Mutating an antibody Fv against a molybdopterin-binding domain protein

The target is a molybdenum-pterin binding domain-containing protein from Campylobacterales, possibly a single domain of it: MNKLEAKVLKIKSKESLNLVSFSFNSKTLSMISLDLNEEIKEQKKVLLSVKPTNITLAKNFEGFLSSSNRLLGKIANIEIGELLSSVTCDVDGTFIEAIITTNSLEQMNLALEEEIILLFKASDLAILEVLND

The starting Fv, numbered sequentially along each chain, is the first template: VH: DVQLQESGPSLVKPSQTLSLTCSVTGDFIDDHRDSWIRKFPGNRLEYMGYVMLFNDTAYNPSLKSRISITRDTSKNQYYLDLNSVTTEDTATYYCANSSYGYWGQGTLVTVSA VL: DIVLTQSPATLSVTPGNSVSLSCRASQSIYTALHWYQQKSHESPRLLIKYASYLQSGIPSRFRGRGRGTRFRLSINSVETEDFGMYFCQQLYQAPRTFGGGTKLEIK

Backbone model:
């Protein structure tokens, strides 16, 4: 599980549906959540999570993407398995892991220190806990 | 807090299978590479291997077909089986989640007739 | 397998002095190297991720640097609690391997 320290920026709600935005390393992230904890208010520091399997990697891409969350990183490590491979990306000192098929890794010809775009949906981002600060 | 705890026998006879359990609390094993590492007398560390999502594994070639790392996500546990042990397998065995730097306390396993 | 060579094997130091520990890889591992401390009767403790990223709760007197094949761990003004074993680990290529360790001891 990837863990990202962030700060709540805005909360927009309709009944139980909440659209929450966060500041993470001077970038904005978005989360869709049902039943938001009452502690979650603007300016709260939180620990966010996203599963490594829910991160899409992109390079040399042009066009429009519906994934609300987009982070630019640099590949810090690649660990190749038989079927699945792990790509660890340095996003301004926060290390984020993506798990992709080894076939995809090979087809993309990924290399260490290469710039890469990390993509994930607002529905794949969650709040793990409120940080005491 | 994430905690890892090794359990299993402290003494195993040569030619038997060493079987250890790692119990994980505070996080789900599905989200990590679930690793086994051992420390020999004389302070040498050896990375034994891992199991991860969809039961994909990677093993140290030095252990070849003797090692099996498996998991049970319903119990949030993962397991080490090391077949055909010898006295050279005497070591302290750690389970570890190297993605977060969390290690169990370690369990000494002695292989002796 | 990628071999990590740590030197010196033992380093004797008077508290208050600074030290630098070496880890050399048999091939380029870029920055895919972690540093661990292990004190007597304890589990290894992660100090530094990816050559230079100090972990939360680790004193700022610890500093890692390096890339490629040559890496160093520096400890400024060694304290008595710093004595113990130090290991480097590469994560670039399976199997992950460890260095042979450096024992930091009181002079």
């Amino acid at each position: 599980m990837n863990k990202l320290e962030a700060k709540v920026l805005k909360i927009k709600s309709k009944e139980s549906l909440n659209l929450v935005s966060f500041s993470f390393n001077s970038k904005t992230l978005s989360m869709i959540s049902l039943d938001l904890n009452e502690e979650i208010k603007e300016q709260k520091k939180v620990l966010l999570s996203v599963k490594p399997t829910n991160i899409t990697l992109a390079k040399n891409f042009e066009g429009f993407l519906s994934s609300s969350n987009r982070l630019l990183g640099k590949i810090a490590n690649i660990e190749i398995g038989e079927l699945l491979s792990s790509v660890t990306c340095d996003v301004d000192g926060t290390f984020i892991e993506a798990i992709i098929t080894t076939n995809s890794l090979e087809q993309m010809n990924l290399a260490l220190e290469e710039e890469i775009i990390l993509l994930f949906k607002a529905s794949d981002l969650a709040i793990l806990e409120v940080l005491n600060d | 807090d994430v905690q890892l705890q090794e359990s299993g026998p402290s003494l195993v006879k040569p030619s038997q299978t060493l079987s250890l359990t790692c119990s994980v609390t505070g996080d789900f094993i599905d989200d990590h590479r679930d690793s086994w590492i051992r420390k020999f007398p004389g302070n040498r560390l050896e990375y034994m291997g891992y199991v991860m999502l969809f039961n994909d594994t990677a093993y140290n070639p030095s252990l070849k077909s003797r090692i099996s790392i498996t998991r049970d996500t319903s119990k949030n546990q993962y397991y080490l089986d090391l077949n055909s042990v010898t006295t050279e397998d005497t070591a302290t065995y750690y389970c570890a989640n190297s993605s977060y730097g969390y290690w169990g306390q370690g369990t000494l396993v002695t292989v002796s007739a | 397998d990628i071999v990590l060579t740590q030197s010196p094997a033992t380093l004797s130091v008077t508290p208050g002095n600074s030290v630098s520990l070496s880890c050399r890889a048999s091939q380029s591992i870029y920055t895919a190297l972690h540093w661990y401390q292990q004190k007597s009767h304890e589990s290894p403790r992660l100090l530094i991720k990816y050559a230079s990223y100090l972990q939360s709760g680790i004193p700022s007197r610890f500093r890692g640097r390096g890339r490629g094949t040559r890496f160093r761990l520096s400890i400024n003004s060694v304290e008595t609690e710093d004595f113990g074993m130090y290991f480097c680990q590469q994560l670039y290529q399976a199997p992950r391997t460890f260095g042979g360790g450096t024992k930091l001891e009181i002079k």

All structures and binding effects described here are computed and would need confirming by experiment.

Step 1. Heavy-chain Y100→H + light-chain Y30→H is expected to leave binding about as it is. Heavy-chain position 100, in CDR-H3, makes no lasting contact with the target as either residue. In CDR-L1, H30 rests against target L112 just as Y30 does, which suggests that a smaller aromatic ring can cover this leucine. The template stays unchanged.

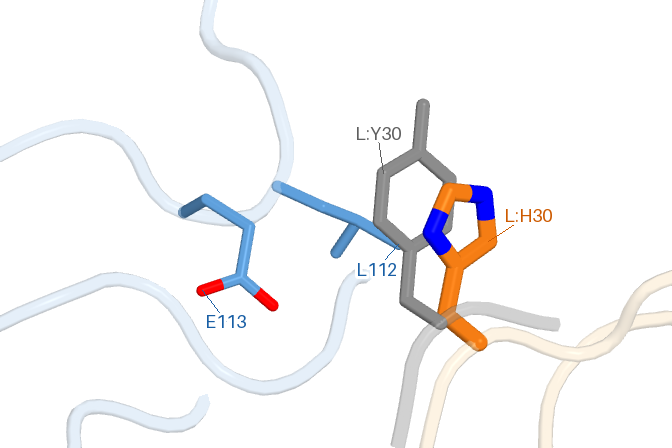
Light-chain Y30→H beside target L112 and E113, with the old side chain in gray, the new one in orange and target residues in blue. Dashes in these pictures mark polar contacts in a single prediction; only those that persist from model to model count as bonds in the text.

Step 2. Relative to the template, heavy-chain F54→V + D56→A makes the predicted interaction much weaker. Both positions lie in CDR-H2, where F54 packs against target L84 and D56 only grazes L83 and L84. The variant cannot be placed reliably on the target, so its contacts are unknown. Valine may be too short to cover the leucine, but the loss of the carboxylate at 56 could also matter. The pair is dropped.

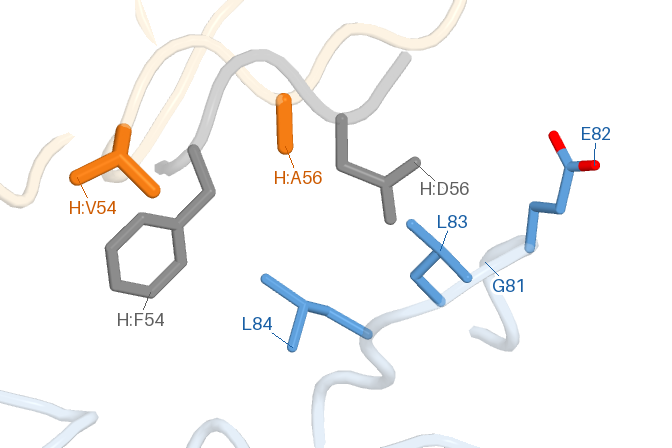
Heavy-chain F54→V + D56→A near target G81, E82, L83 and L84.

Step 3. With heavy-chain D31→S + light-chain Y30→Q applied, binding is presumably much reduced. In the template, D31 of CDR-H1 lies against target M1 and shares a backbone-to-backbone hydrogen bond with it, while Y30 covers target L112. No dependable binding geometry emerges for the variant. Serine could in principle keep a backbone bond, and glutamine lacks the flat ring common to tyrosine and histidine, but either mutation may be responsible. Neither is kept.

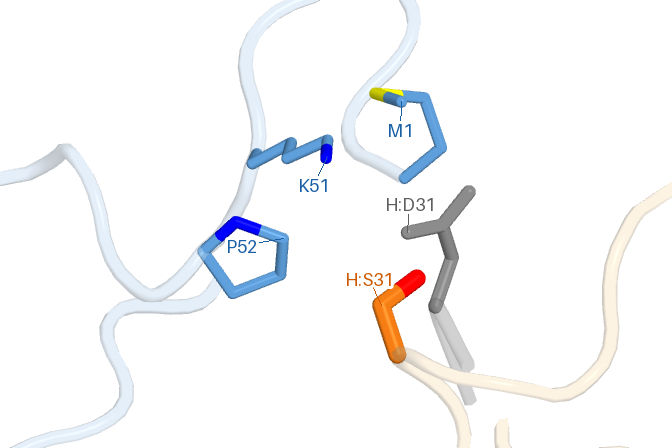
Heavy-chain D31→S near target M1, K51 and P52, with the variant laid onto the template's pose.

Step 4. Heavy-chain L53→I + light-chain Y50→I is expected to weaken binding greatly. L53 in CDR-H2 touches target T53, and Y50 in CDR-L2 spreads across the target strand residues N77, T88 and F95. The variant's position on the target is uncertain. Exchanging a broad ring for a compact, branched side chain is the larger chemical change and the likelier cause, although this pair cannot prove it. The template stands.

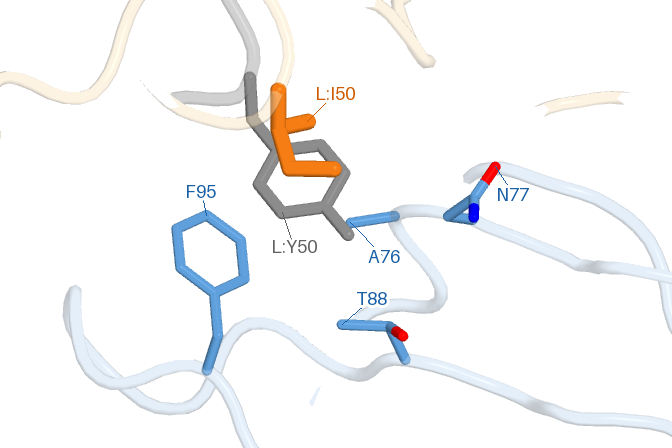
Light-chain Y50→I with target A76, N77, T88 and F95.

Step 5. Relative to the template, heavy-chain D56→M makes the modelled interaction weaker. Methionine packs against target L84, which aspartate scarcely reaches, yet the added contact brings no benefit. One inference is that this target loop, despite its leucines, prefers a polar partner at position 56 that can hydrogen-bond to its backbone. The mutation is discarded.

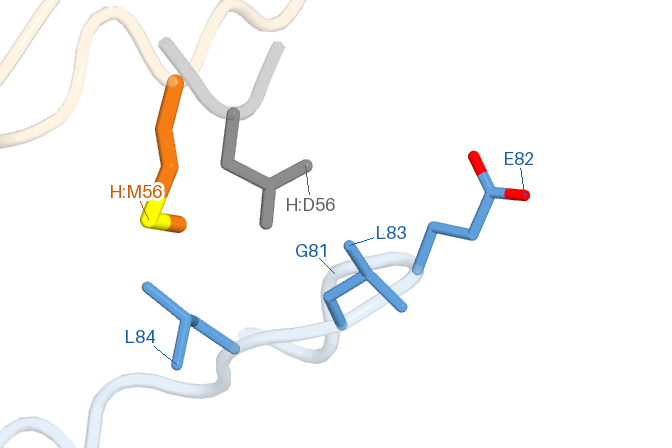
Heavy-chain D56→M beside target G81, E82, L83 and L84.

Step 6. With heavy-chain F28→S + light-chain R96→K applied, binding is presumably enhanced. Position 28 in CDR-H1 has no persistent target contact before or after, and K96 in CDR-L3 keeps the salt bridge that arginine makes with target E79. The differences appear in CDR-H2, where heavy-chain M52 gains contact with target L84 and heavy-chain L53 moves from target T53 to I99. The fit may settle differently, but the contacts at the mutated positions do not explain the gain. This variant becomes the template.

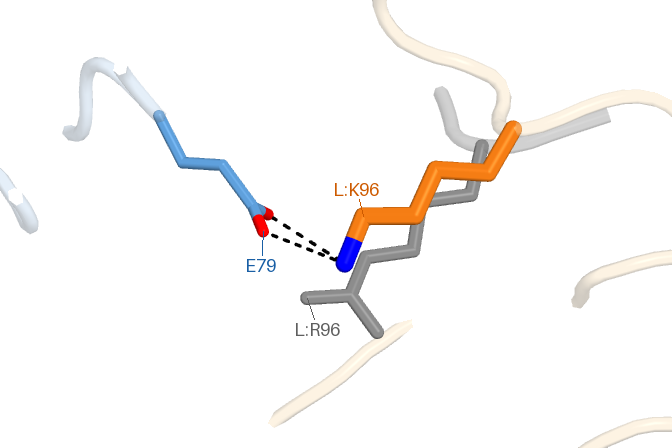
Light-chain R96→K with target E79.

Step 7. Heavy-chain R33→K + D56→E is expected to improve binding. K33 in CDR-H1 preserves arginine's salt bridges with target E79 and E97 and its hydrogen bond to S86, so the acidic patch still meets a positive charge. In the current template, D56 hydrogen-bonds to the backbone of target L84. Glutamate, one methylene longer, reaches the backbone of E82 and L83 as well. This fuller engagement of the loop plausibly accounts for the gain, though lysine may contribute. Both mutations enter the template.

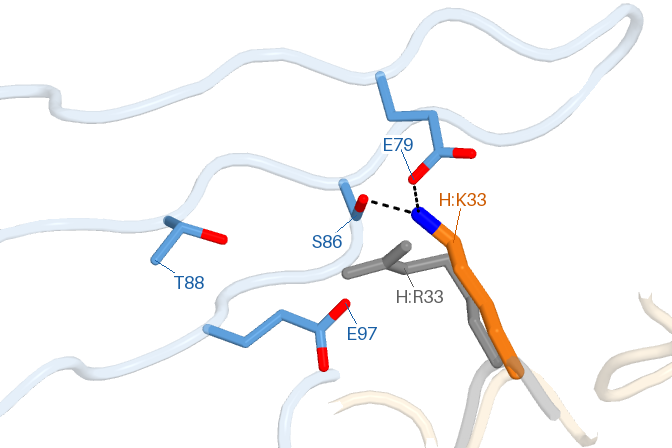
Heavy-chain R33→K among target E79, S86, T88 and E97.

Step 8. Relative to the template, heavy-chain Y50→L + light-chain Y92→I makes the predicted interaction far weaker. Heavy-chain Y50 in CDR-H2 packs against target E79, which leucine hardly reaches. In CDR-L3, I92 retains tyrosine's contact with target L112. Elsewhere on the heavy chain, M52 loses target I99, L53 loses target L84, and D31 shifts from target K51 toward M1. The ring at heavy-chain position 50 may help seat CDR-H2, but its role is not isolated here. The pair is set aside.

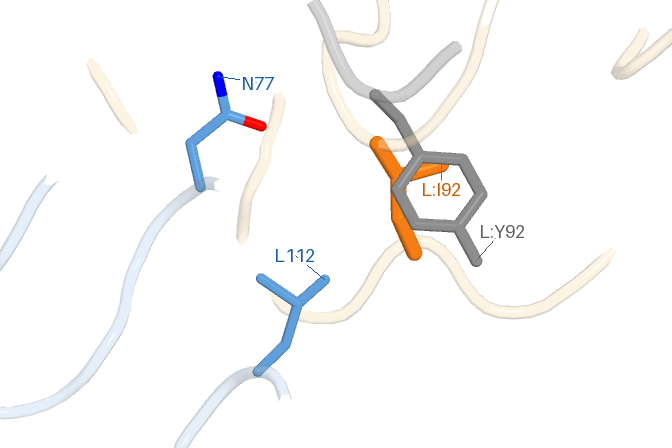
Light-chain Y92→I near target N77 and L112.

Step 9. With heavy-chain H32→F + E56→Y applied, binding is presumably reduced. H32 in CDR-H1 packs against target M1 and hydrogen-bonds to its backbone, whereas phenylalanine has no polar side-chain atoms and only brushes it. Y56 keeps the hydrogen bond to the target backbone at E82 but gives up those at L83 and L84. Heavy-chain D31 gains a salt bridge with target K51 and heavy-chain Y50 a hydrogen bond to target E79, apparently without making up for these losses. The template is retained.

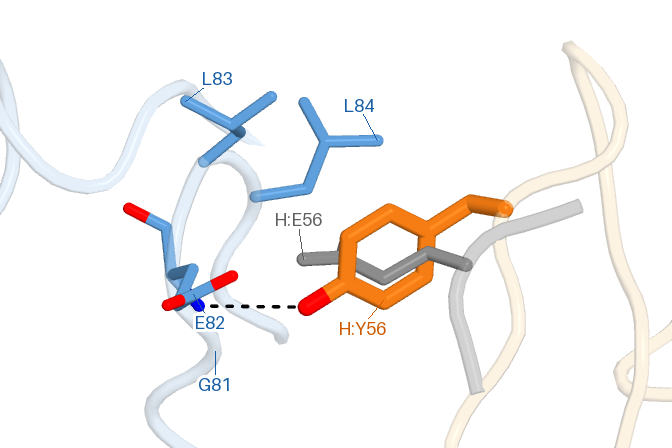
Heavy-chain E56→Y beside target G81, E82, L83 and L84.

Step 10. Light-chain A32→V is expected to strengthen binding. Alanine at this CDR-L1 position falls just short of target N77, and valine packs against it, probably filling a small gap. The gain belongs to this mutation alone, and it comes even though heavy-chain K33 loses its salt bridge with target E97 and heavy-chain D31 its contact with target K51. V32 joins the template.

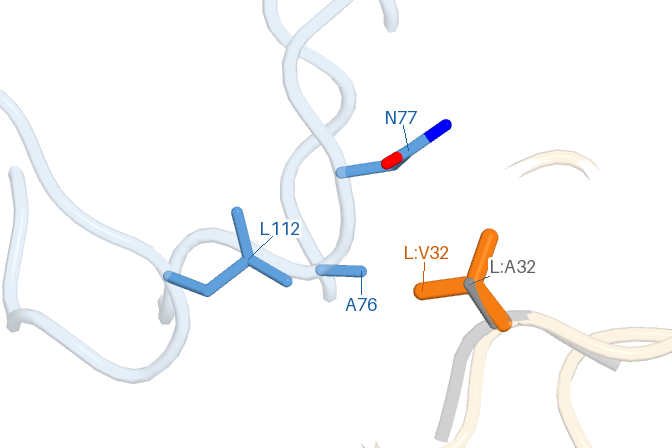
Light-chain A32→V with target A76, N77 and L112.

Step 11. Relative to the template, heavy-chain D31→R + light-chain Y53→M makes the computed interaction much weaker. D31 rests on target M1 and P52. Y53 in CDR-L2 hydrogen-bonds to target D90 and lays its ring against G93 and F95. The variant has no trustworthy placement. Methionine offers neither hydroxyl nor ring, and arginine brings a bulky positive group near target K51, so either could be at fault. Neither is carried forward.

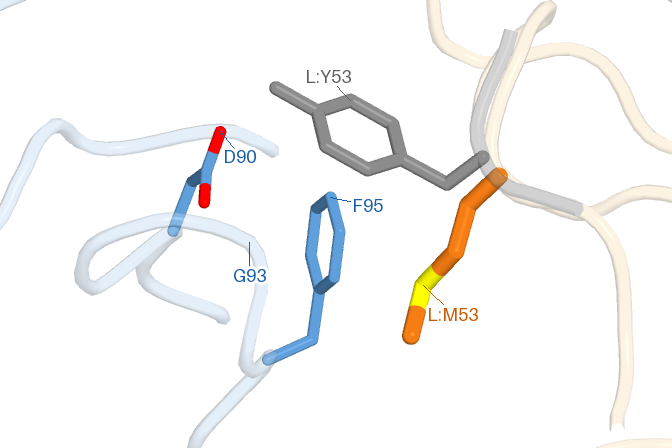
Light-chain Y53→M with target D90, G93 and F95.

Step 12. With heavy-chain K33→Y + light-chain Y92→I applied, binding is presumably diminished. Tyrosine forfeits lysine's salt bridge with target E79 and hydrogen bond to S86, and only skims those residues and E97. Heavy-chain E56 also stops packing against target L84. I92 again holds its contact with target L112, so the missing charge is the more evident explanation. However, Y92→I is also present in the setback of step 8 and may carry its own cost. The template does not change.

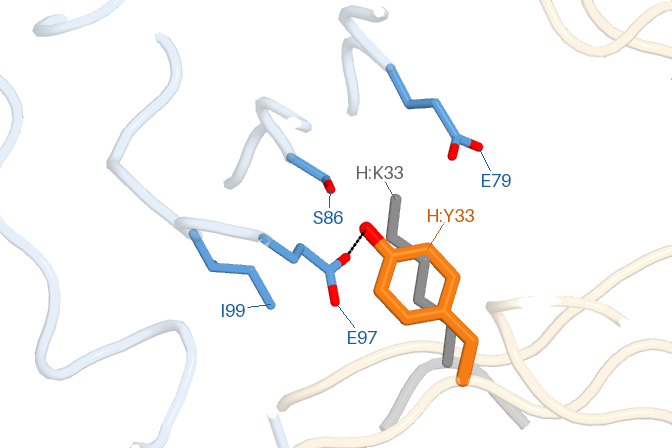
Heavy-chain K33→Y among target E79, S86, E97 and I99.

Step 13. Light-chain Y50→A is expected to weaken binding severely. The tyrosine covers target A76, N77, T88 and F95, a surface that a methyl group cannot span, and without it no reliable complex is modelled. This single mutation ties the loss to position 50. Together with the isoleucine result in step 4, it suggests that the site needs a broad aromatic face. Y50 stays.

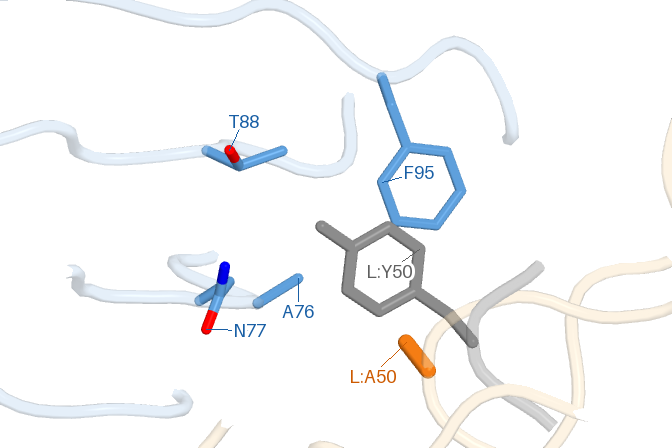
Light-chain Y50→A with target A76, N77, T88 and F95.

Step 14. Relative to the template, heavy-chain D31→R + light-chain Y30→P makes the predicted interaction far weaker. D31 contacts target M1 and P52, and Y30 lies across target L112 and E113. How the variant would sit is unresolved. Proline removes the aromatic ring and may distort CDR-L1, while arginine repeats the charge reversal of step 11. Their effects cannot be separated, and both are dropped.

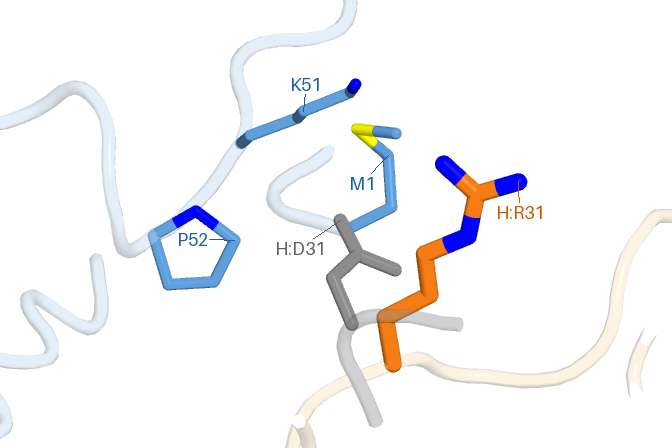
Heavy-chain D31→R near target M1, K51 and P52.

The best design overall is the template from step 10, carrying heavy-chain F28→S + R33→K + D56→E and light-chain A32→V + R96→K. It is predicted to bind far better than the starting Fv, with moderate confidence in the modelled interface.

Its sequence is: VH: DVQLQESGPSLVKPSQTLSLTCSVTGDSIDDHKDSWIRKFPGNRLEYMGYVMLFNETAYNPSLKSRISITRDTSKNQYYLDLNSVTTEDTATYYCANSSYGYWGQGTLVTVSA VL: DIVLTQSPATLSVTPGNSVSLSCRASQSIYTVLHWYQQKSHESPRLLIKYASYLQSGIPSRFRGRGRGTRFRLSINSVETEDFGMYFCQQLYQAPKTFGGGTKLEIK

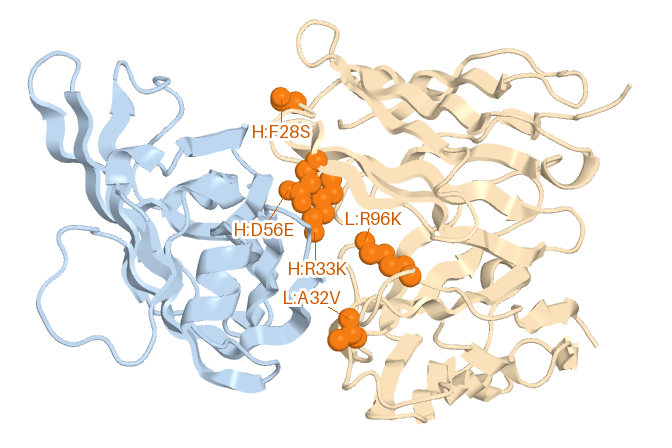
The whole final complex, with the target in pale blue, the binder in pale orange and the side chains that differ from the start as orange spheres.

On the light chain, the predictions favor tyrosine at 50 across target A76, N77, T88 and F95, and valine at 32 against N77. These are the best-supported preferences, since single mutations test them. The favored design also keeps an aromatic ring at light-chain 30 over target L112, where histidine appears tolerable, with light-chain Y92 alongside. Light-chain Y53 bonds to target D90, light-chain R67 pairs with target E113, and the backbone of light-chain L91 bonds to target N77.

Around target E79, the predictions favor positive charge, supplied by lysines at heavy-chain 33 and light-chain 96. The target backbone from E82 to L84 appears best served by glutamate at heavy-chain 56. Hydrophobic heavy-chain M52, L53 and F54 between them cover target T53, L84 and I99, while heavy-chain D31 and H32 meet the target's N-terminal M1.

The clearest changes to avoid are shrinking light-chain Y50 and placing methionine at heavy-chain 56. On the evidence of paired mutations only, the predictions also disfavor removing the charge at heavy-chain 33, replacing heavy-chain D31 or H32, and giving up the rings at heavy-chain 50 and 54 or light-chain 30, 53 and 92.